Side-chain edits in a minibinder for a Nitrosarchaeum PhoU domain-containing protein

Target sequence: MSQIQSVENHGLNSTYFKSSFEQAHSKISDLEICLHKLYHKENEIFDRIVLAIKSNDNAQSIMLASELVRIRILKRNICVALELVYRYNTIHTY

Starting binder, 65 residues: HEKLKILYSKAFKIIDGMIEVILGADGDNIDLDKLMELVKQFQAVADPLRDEFIKEEKEIAENNN

This is the structural model for those sequences.
Amino acid sequence: MSQIQSVENHGLNSTYFKSSFEQAHSKISDLEICLHKLYHKENEIFDRIVLAIKSNDNAQSIMLASELVRIRILKRNICVALELVYRYNTIHTY
Amino acid sequence: HEKLKILYSKAFKIIDGMIEVILGADGDNIDLDKLMELVKQFQAVADPLRDEFIKEEKEIAENNN
């Protein structure tokens, strides 16, 4: 039903209507990547803790353990963020 | 509806900030101090969001009998 002469005027309109739905899906994808990076960082820090213990480096072990706790807090909150975006999509798709 | 929309808008902006810190760091040097600051801000919005979501579900159920 589109008018040929109005096609150029409606190009911006199509982009406008897609943004909120595509933003939510993009956030889900980005948050899943974030969670994956934090999971890998956690594994790397854990391996470094093991090496620091084997080397009797107490200062490094303590510093890495503190960093590990912070990574775990961040992972938990990224999971909460992901759940909130999923709930937004559920409400919006009704 | 309007309260929920305002809270989601705030939450999405904070989530965008967290994504930028994690993904923008080229993967190796994540600024954990900045990210923990954003997490505190996120928690302050996420708790009221949960409360408003529960309230909205009750109102929908009451309207449907």
């Amino acid at each position: 039903m589109s008018q040929i002469q109005s096609v150029e005027n409606h190009g911006l309109n199509s982009t406008y209507f897609k943004s909120s739905f595509e933003q939510a899906h993009s956030k889900i994808s980005d948050l899943e990547i974030c969670l994956h990076k934090l999971y890998h960082k956690e594994n790397e820090i854990f391996d470094r803790i093991v090496l620091a213990i084997k080397s009797n480096d107490n200062a490094q072990s303590i510093m890495l353990a503190s960093e590990l706790v912070r990574i775990r807090i961040l992972k938990r909150n990224i999971c909460v963020a992901l759940e909130l975006v999923y709930r937004y999509n559920t409400i919006h798709t009704y | 509806h309007e309260k929920l929309k305002i809270l989601y808008s705030k939450a999405f902006k904070i989530i965008d900030g967290m994504i930028e810190v994690i993904l923008g760091a080229d993967g190796d040097n994540i600024d954990l101090d900045k990210l923990m600051e954003l997490v505190k801000q996120f928690q302050a919005v996420a708790d009221p969001l949960r409360d408003e979501f529960i309230k909205e579900e009750k109102e929908i159920a009451e309207n449907n009998n």

The site lies on the target's helices, where hydrophobic residues such as Leu31, Leu74, Ile78, Ala81 and Leu84 sit among charged ones, including Lys27, Lys41, Arg70 and Arg87. The binder meets it with two helices and their connecting loop. All structures and outcomes here come from computation, not experiment. Each step makes one edit to the working design, the best variant so far.

1. Binder Phe42, in the second helix, rests against the target's Val80, Ala81 and Leu84. How does changing phenylalanine 42 to serine alter recognition of the target? Prediction: Recognition worsens. Serine only grazes target Asn77, and binder Val39 loses target Leu74. Stripping the ring from a hydrophobic patch probably costs more than a new salt bridge, from binder Asp28 to target Lys41, returns. Phe42 stays.

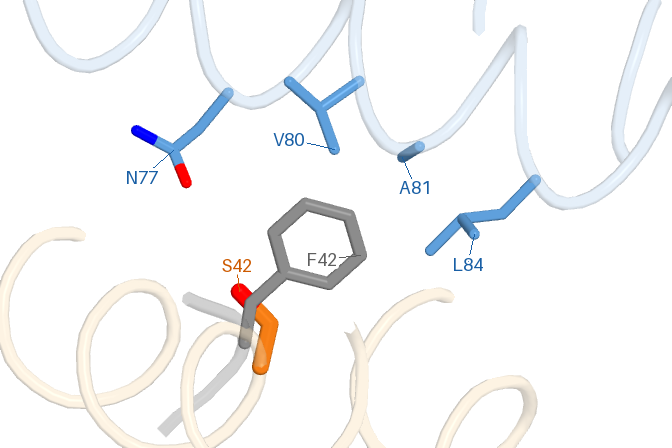
Phenylalanine 42 (gray) to serine (orange), with target Asn77, Val80, Ala81 and Leu84 in blue. Here and below, any dashes link polar atoms that lie close in one sampled model; a bond that most other predictions lack is treated as absent in the text.

2. Early in the second helix, binder Leu32 touches target Glu67 and Ile71, its backbone hydrogen-bonded to Arg70. Which binds more tightly, the leucine 32 to tyrosine variant or the working design? Prediction: Neither; they look equivalent. Tyrosine adds a hydrogen bond to target Glu67 and reaches Leu74, but the backbone bond goes, as does binder Val39's contact with Leu74. Gains and losses may cancel, and Leu32 stays.

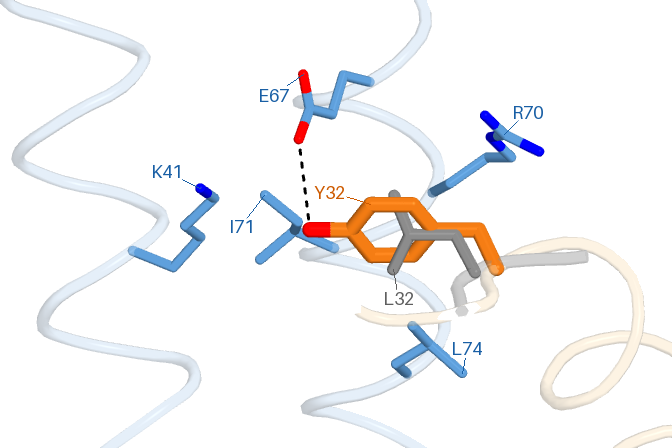
Leucine 32 to tyrosine, with target Lys41, Glu67, Arg70, Ile71 and Leu74.

3. Binder Tyr8, in the first helix, lies against target Leu84 and Tyr88 and hydrogen-bonds to Leu84's backbone. What does changing tyrosine 8 to phenylalanine mean for binding? Prediction: Unaltered binding. The ring keeps its packing, while the hydrogen bond disappears with the hydroxyl, suggesting that this bond contributes little. Tyr8 remains.

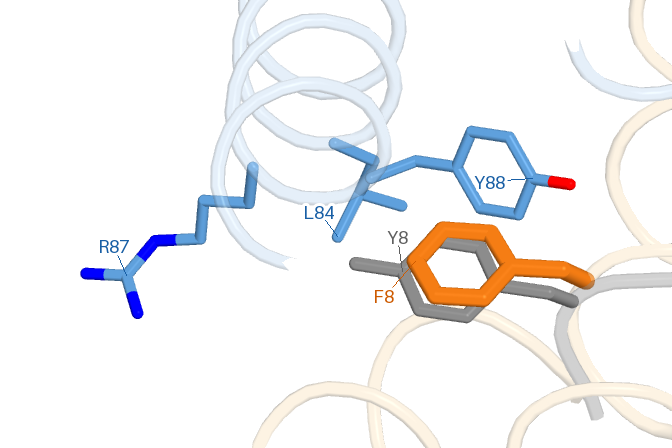
Tyrosine 8 to phenylalanine, with target Leu84, Arg87 and Tyr88.

4. Binder Gln43, in the second helix, touches and hydrogen-bonds to target Asn77. How does changing glutamine 43 to tyrosine affect recognition? Prediction: Recognition worsens. Tyrosine hardly meets Asn77, and binder Val39 loses target Leu74. The rigid ring probably cannot put its hydroxyl where the flexible glutamine placed its amide. The edit is dropped.

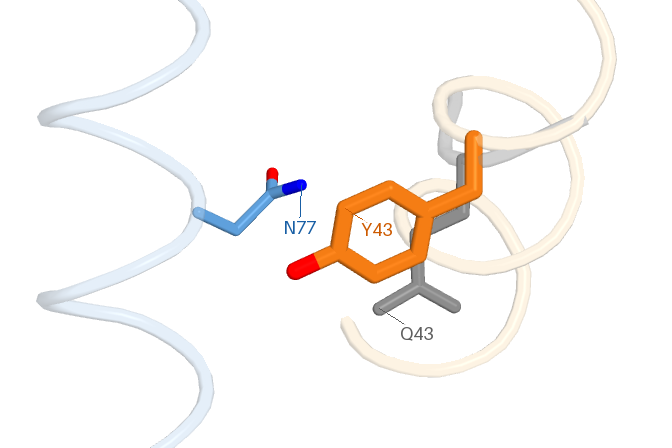
Glutamine 43 to tyrosine, with target Asn77.

5. Farther along that helix, binder Phe53 contacts target Arg87 and Ile91. Does the phenylalanine 53 to tyrosine variant or the working design bind more tightly? Prediction: Neither has a clear edge. Tyrosine keeps Arg87 but loses Ile91, and binder Tyr8 loses its hydrogen bond to target Leu84. The added hydroxyl finds no target partner, which may be why it brings no benefit. The edit is set aside.

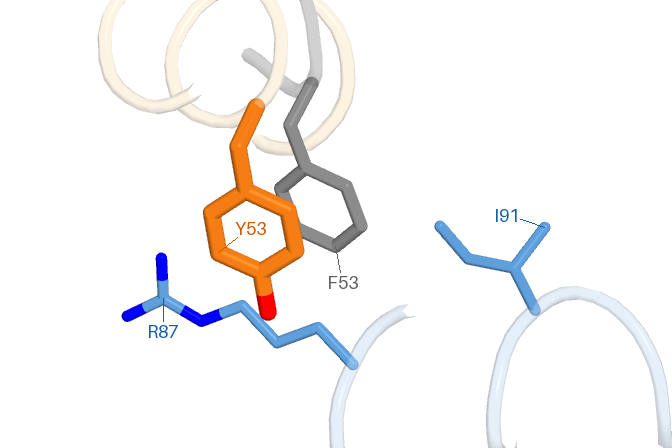
Phenylalanine 53 to tyrosine, with target Arg87 and Ile91.

6. Binder Leu32 offers an uncharged side chain to target Glu67 and Ile71. What is the binding consequence of changing leucine 32 to glutamate? Prediction: Unaltered binding. Glutamate forms a salt bridge with target Lys41 and keeps the backbone bond to Arg70, while binder Gly27 gains a backbone bond to target Lys37. Lost packing and the nearby negative charge of Glu67 plausibly offset these gains. Leucine is retained.

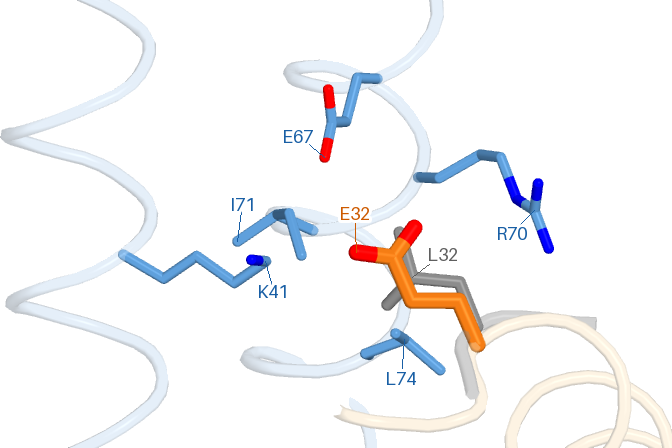
Leucine 32 to glutamate, with target Lys41, Glu67, Arg70, Ile71 and Leu74.

7. The ring of binder Phe53 still lies against target Arg87 and Ile91. How does changing phenylalanine 53 to leucine alter recognition? Prediction: Recognition improves. Leucine keeps Arg87 and gives up Ile91, so the contacts do not explain the gain. Since tyrosine brings no benefit here, a smaller, non-aromatic side chain may simply fit more easily. Leu53 enters the working design.

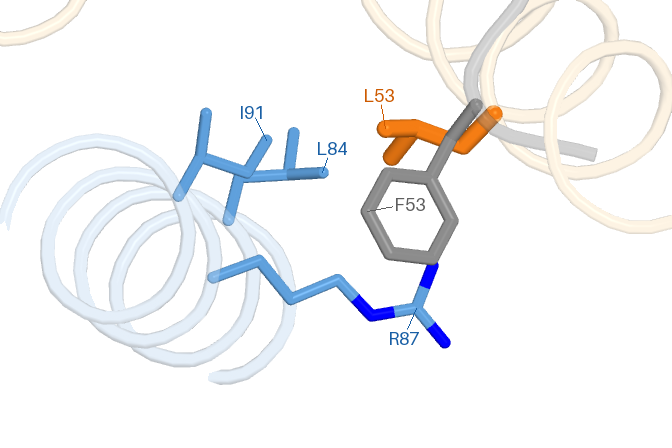
Phenylalanine 53 to leucine, with target Leu84, Arg87 and Ile91.

8. Binder Gln43 meets target Asn77 through both packing and a hydrogen bond. Which binds more tightly, the glutamine 43 to serine variant or the working design? Prediction: Neither; they look alike. Serine loses the packing but preserves the hydrogen bond. Set beside tyrosine, which loses that bond and fares worse, this suggests that the polar link matters more than size. Gln43 stays.

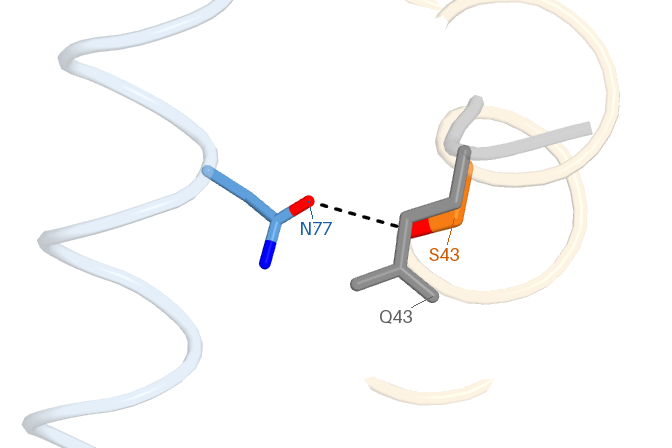
Glutamine 43 to serine, with target Asn77.

9. Binder Leu35, in the second helix, leans on target Leu74. What does changing leucine 35 to alanine do to binding? Prediction: Enhanced binding. Alanine still touches Leu74. Binder Ile22 now packs against target Leu38 and Leu74 in place of Lys37, and binder Leu32 gains packing against target Arg70. Less bulk may let these neighbours settle closer to the target. Ala35 is carried forward.

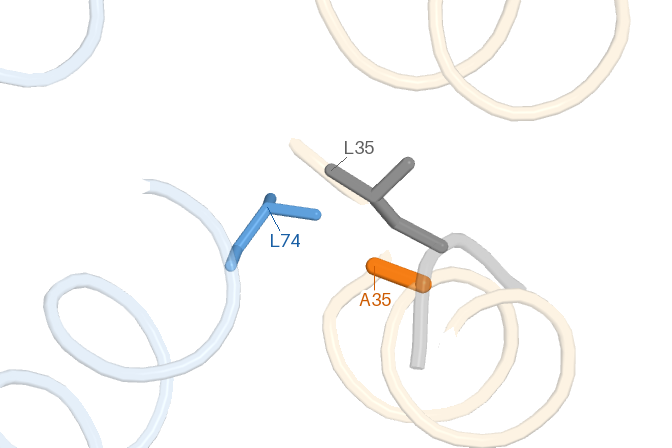
Leucine 35 to alanine, with target Leu74.

10. Binder Ala44, also in the second helix, has no lasting contact with the target. How does changing alanine 44 to lysine affect recognition? Prediction: Recognition is unchanged. Despite its length and charge, lysine finds no steady partner either, probably because this position lies outside the binding face. Ala44 remains.

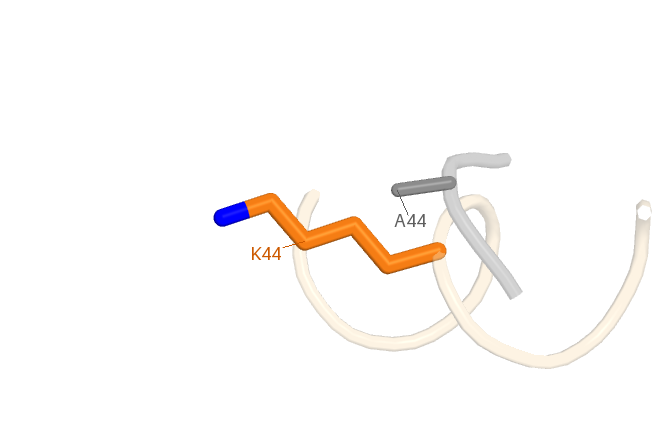
Alanine 44 to lysine, with no target residue near enough to draw.

11. Binder Leu49, in the second helix, sits against target Leu84. Which binds more tightly, the leucine 49 to lysine variant or the working design? Prediction: The working design does. Lysine makes no stable target contact, and binder Tyr8 loses its hydrogen bond to Leu84. Because step 3 sheds that bond without penalty, the lost hydrophobic packing is the likelier cause. Leu49 stays.

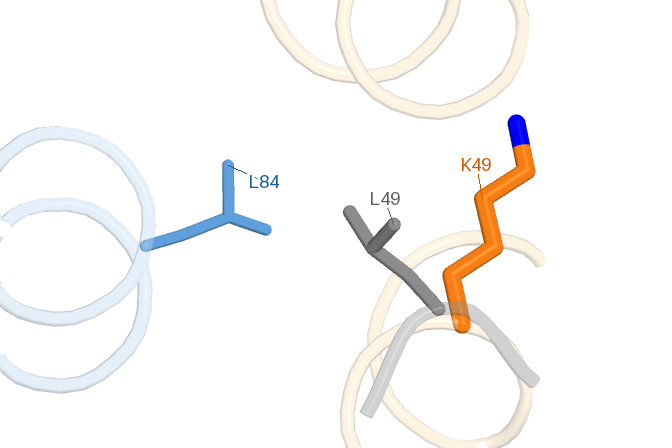
Leucine 49 to lysine, with target Leu84.

12. In the working design, Glu57, late in the second helix, forms a salt bridge with target Arg87. What follows for binding from changing glutamate 57 to asparagine? Prediction: Unaltered binding. The shorter, neutral side chain holds no steady target contact. The bridge may be worth little, as is common where water competes for the charges. The edit is not kept.

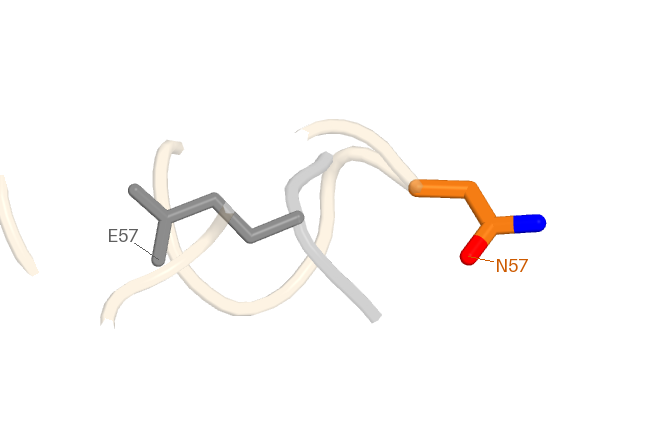
Glutamate 57 to asparagine, with the old binder overlaid on the new pose and no target residue near enough to draw.

13. Binder Met18, in the first helix, touches target Ile78. How does changing methionine 18 to phenylalanine alter recognition? Prediction: Recognition is much the same. The ring keeps Ile78 and extends to target Leu74, but binder Ile19 loses target Cys34. The extra bulk seems to redistribute packing without improving it. Met18 remains.

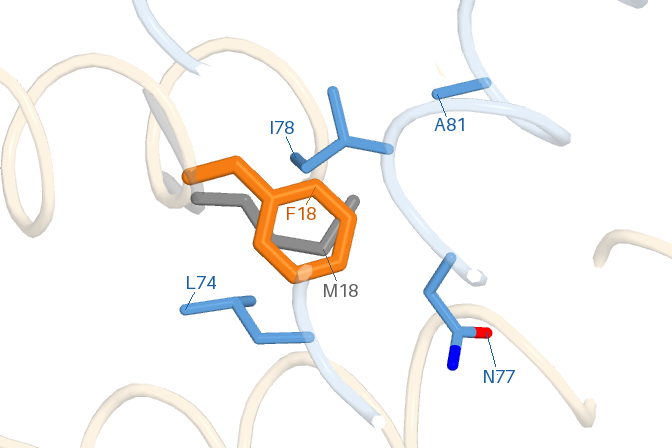
Methionine 18 to phenylalanine, with target Leu74, Asn77, Ile78 and Ala81.

14. Late in the first helix, binder Ile22 nestles among target Cys34, Leu38, Leu74 and Ile78, its backbone hydrogen-bonded to Lys37. Is the isoleucine 22 to valine variant or the working design the tighter binder? Prediction: Neither; they look equivalent. Valine trades Ile78 for packing against Lys37 and keeps the rest, while binder Glu57 loses its bridge to target Arg87. Either branched hydrophobic residue apparently serves. Ile22 stays.

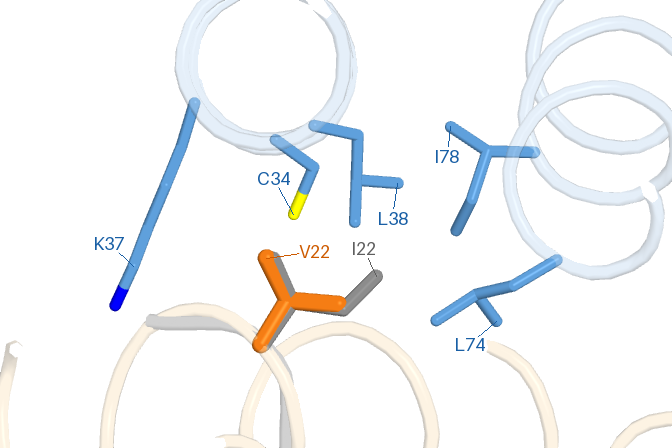
Isoleucine 22 to valine, with target Cys34, Lys37, Leu38, Leu74 and Ile78.

15. Binder Phe12, in the first helix, contacts target Lys27, Val85 and Tyr88. What is the binding consequence of changing phenylalanine 12 to serine? Prediction: Enhanced binding. Serine hydrogen-bonds to Lys27. Binder Tyr8 leaves target Leu84 for Val85, while binder Leu4 reaches target Tyr88 and binder Arg50 meets target Leu84. Removing the ring may let other side chains cover the hydrophobic surface while giving the lysine a polar partner. Ser12 joins the working design.

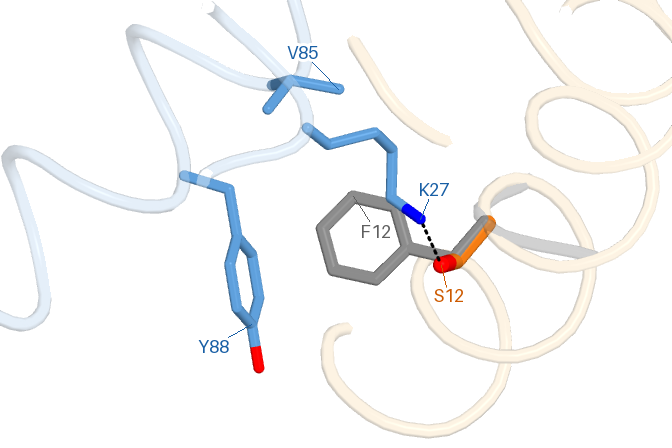
Phenylalanine 12 to serine, with target Lys27, Val85 and Tyr88.

16. Binder Ile30, in the loop, only brushes target Lys37, Leu38 and Ile71. How does changing isoleucine 30 to valine affect recognition? Prediction: Recognition is unchanged. Valine makes similarly faint contact, with target Lys37 and Leu74, so there is probably little packing here to lose. Ile30 is retained.

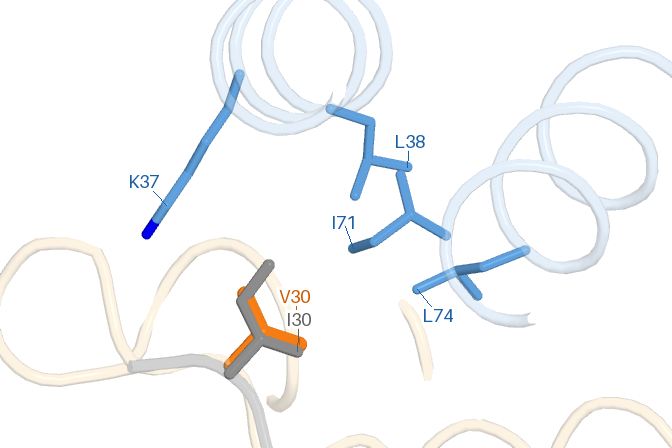
Isoleucine 30 to valine, with target Lys37, Leu38, Ile71 and Leu74.

17. Binder Ile19, in the first helix, rests on target Asp30, Leu31 and Cys34. Which binds more tightly, the isoleucine 19 to methionine variant or the working design? Prediction: Neither stands out. The longer methionine keeps those partners and adds target Phe17, but binder Ile15 loses target Lys27 and binder Leu23 loses target Ile33. The exchange appears roughly even, and Ile19 stays.

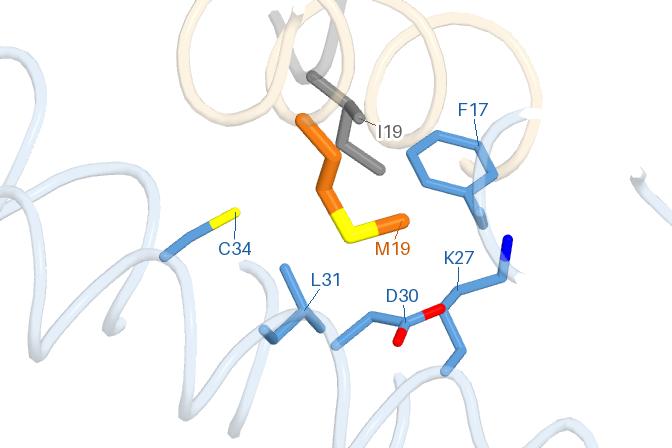
Isoleucine 19 to methionine, with target Phe17, Lys27, Asp30, Leu31 and Cys34.

The highest-ranked design is the variant from step 15, which combines phenylalanine 53 to leucine, leucine 35 to alanine and phenylalanine 12 to serine. It ranks far above the start in the predictions, and its interface is modelled with confidence.

Final sequence: HEKLKILYSKASKIIDGMIEVILGADGDNIDLDKAMELVKQFQAVADPLRDELIKEEKEIAENNN

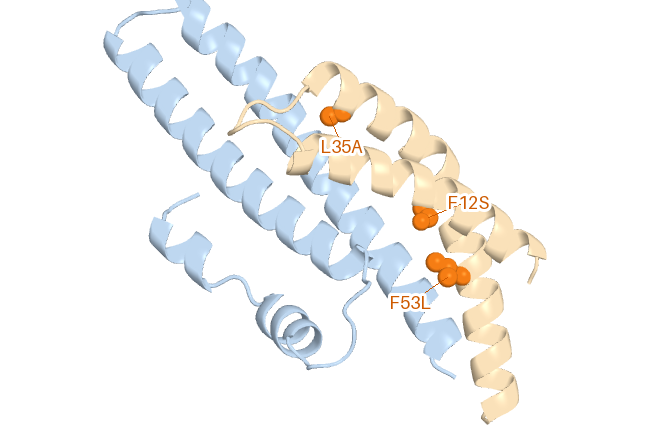
The final complex, with the target pale blue, the binder pale orange and side chains that differ from the start as orange spheres.

What does this target want from a binder? The predictions favor a hydrophobic face across both helices. Binder Phe42, by target Val80 and Ala81, and binder Leu49, on target Leu84, have the clearest support. The binder's Ile15, Met18, Ile19, Ile22, Leu23, Met36 and Val39 extend that face, and the hydrophobic alternatives tried at 18, 19 and 22 are tolerated. Elsewhere the predictions favor less bulk: a small polar serine at 12 facing target Lys27, alanine at 35 against target Leu74, and leucine over an aromatic ring at 53 beside target Arg87.

At binder position 43, they favor a hydrogen-bond partner for target Asn77, either glutamine or serine. Salt bridges from binder Asp16 to target Lys27 and from binder Asp33 to target Arg70 appear in both the starting and final models but go untested, while edits that add a bridge at 32 or remove one at 57 make little predicted difference. The predictions argue against a small polar residue at 42, a bulky ring at 43 and a charged lysine in place of the leucine at 49.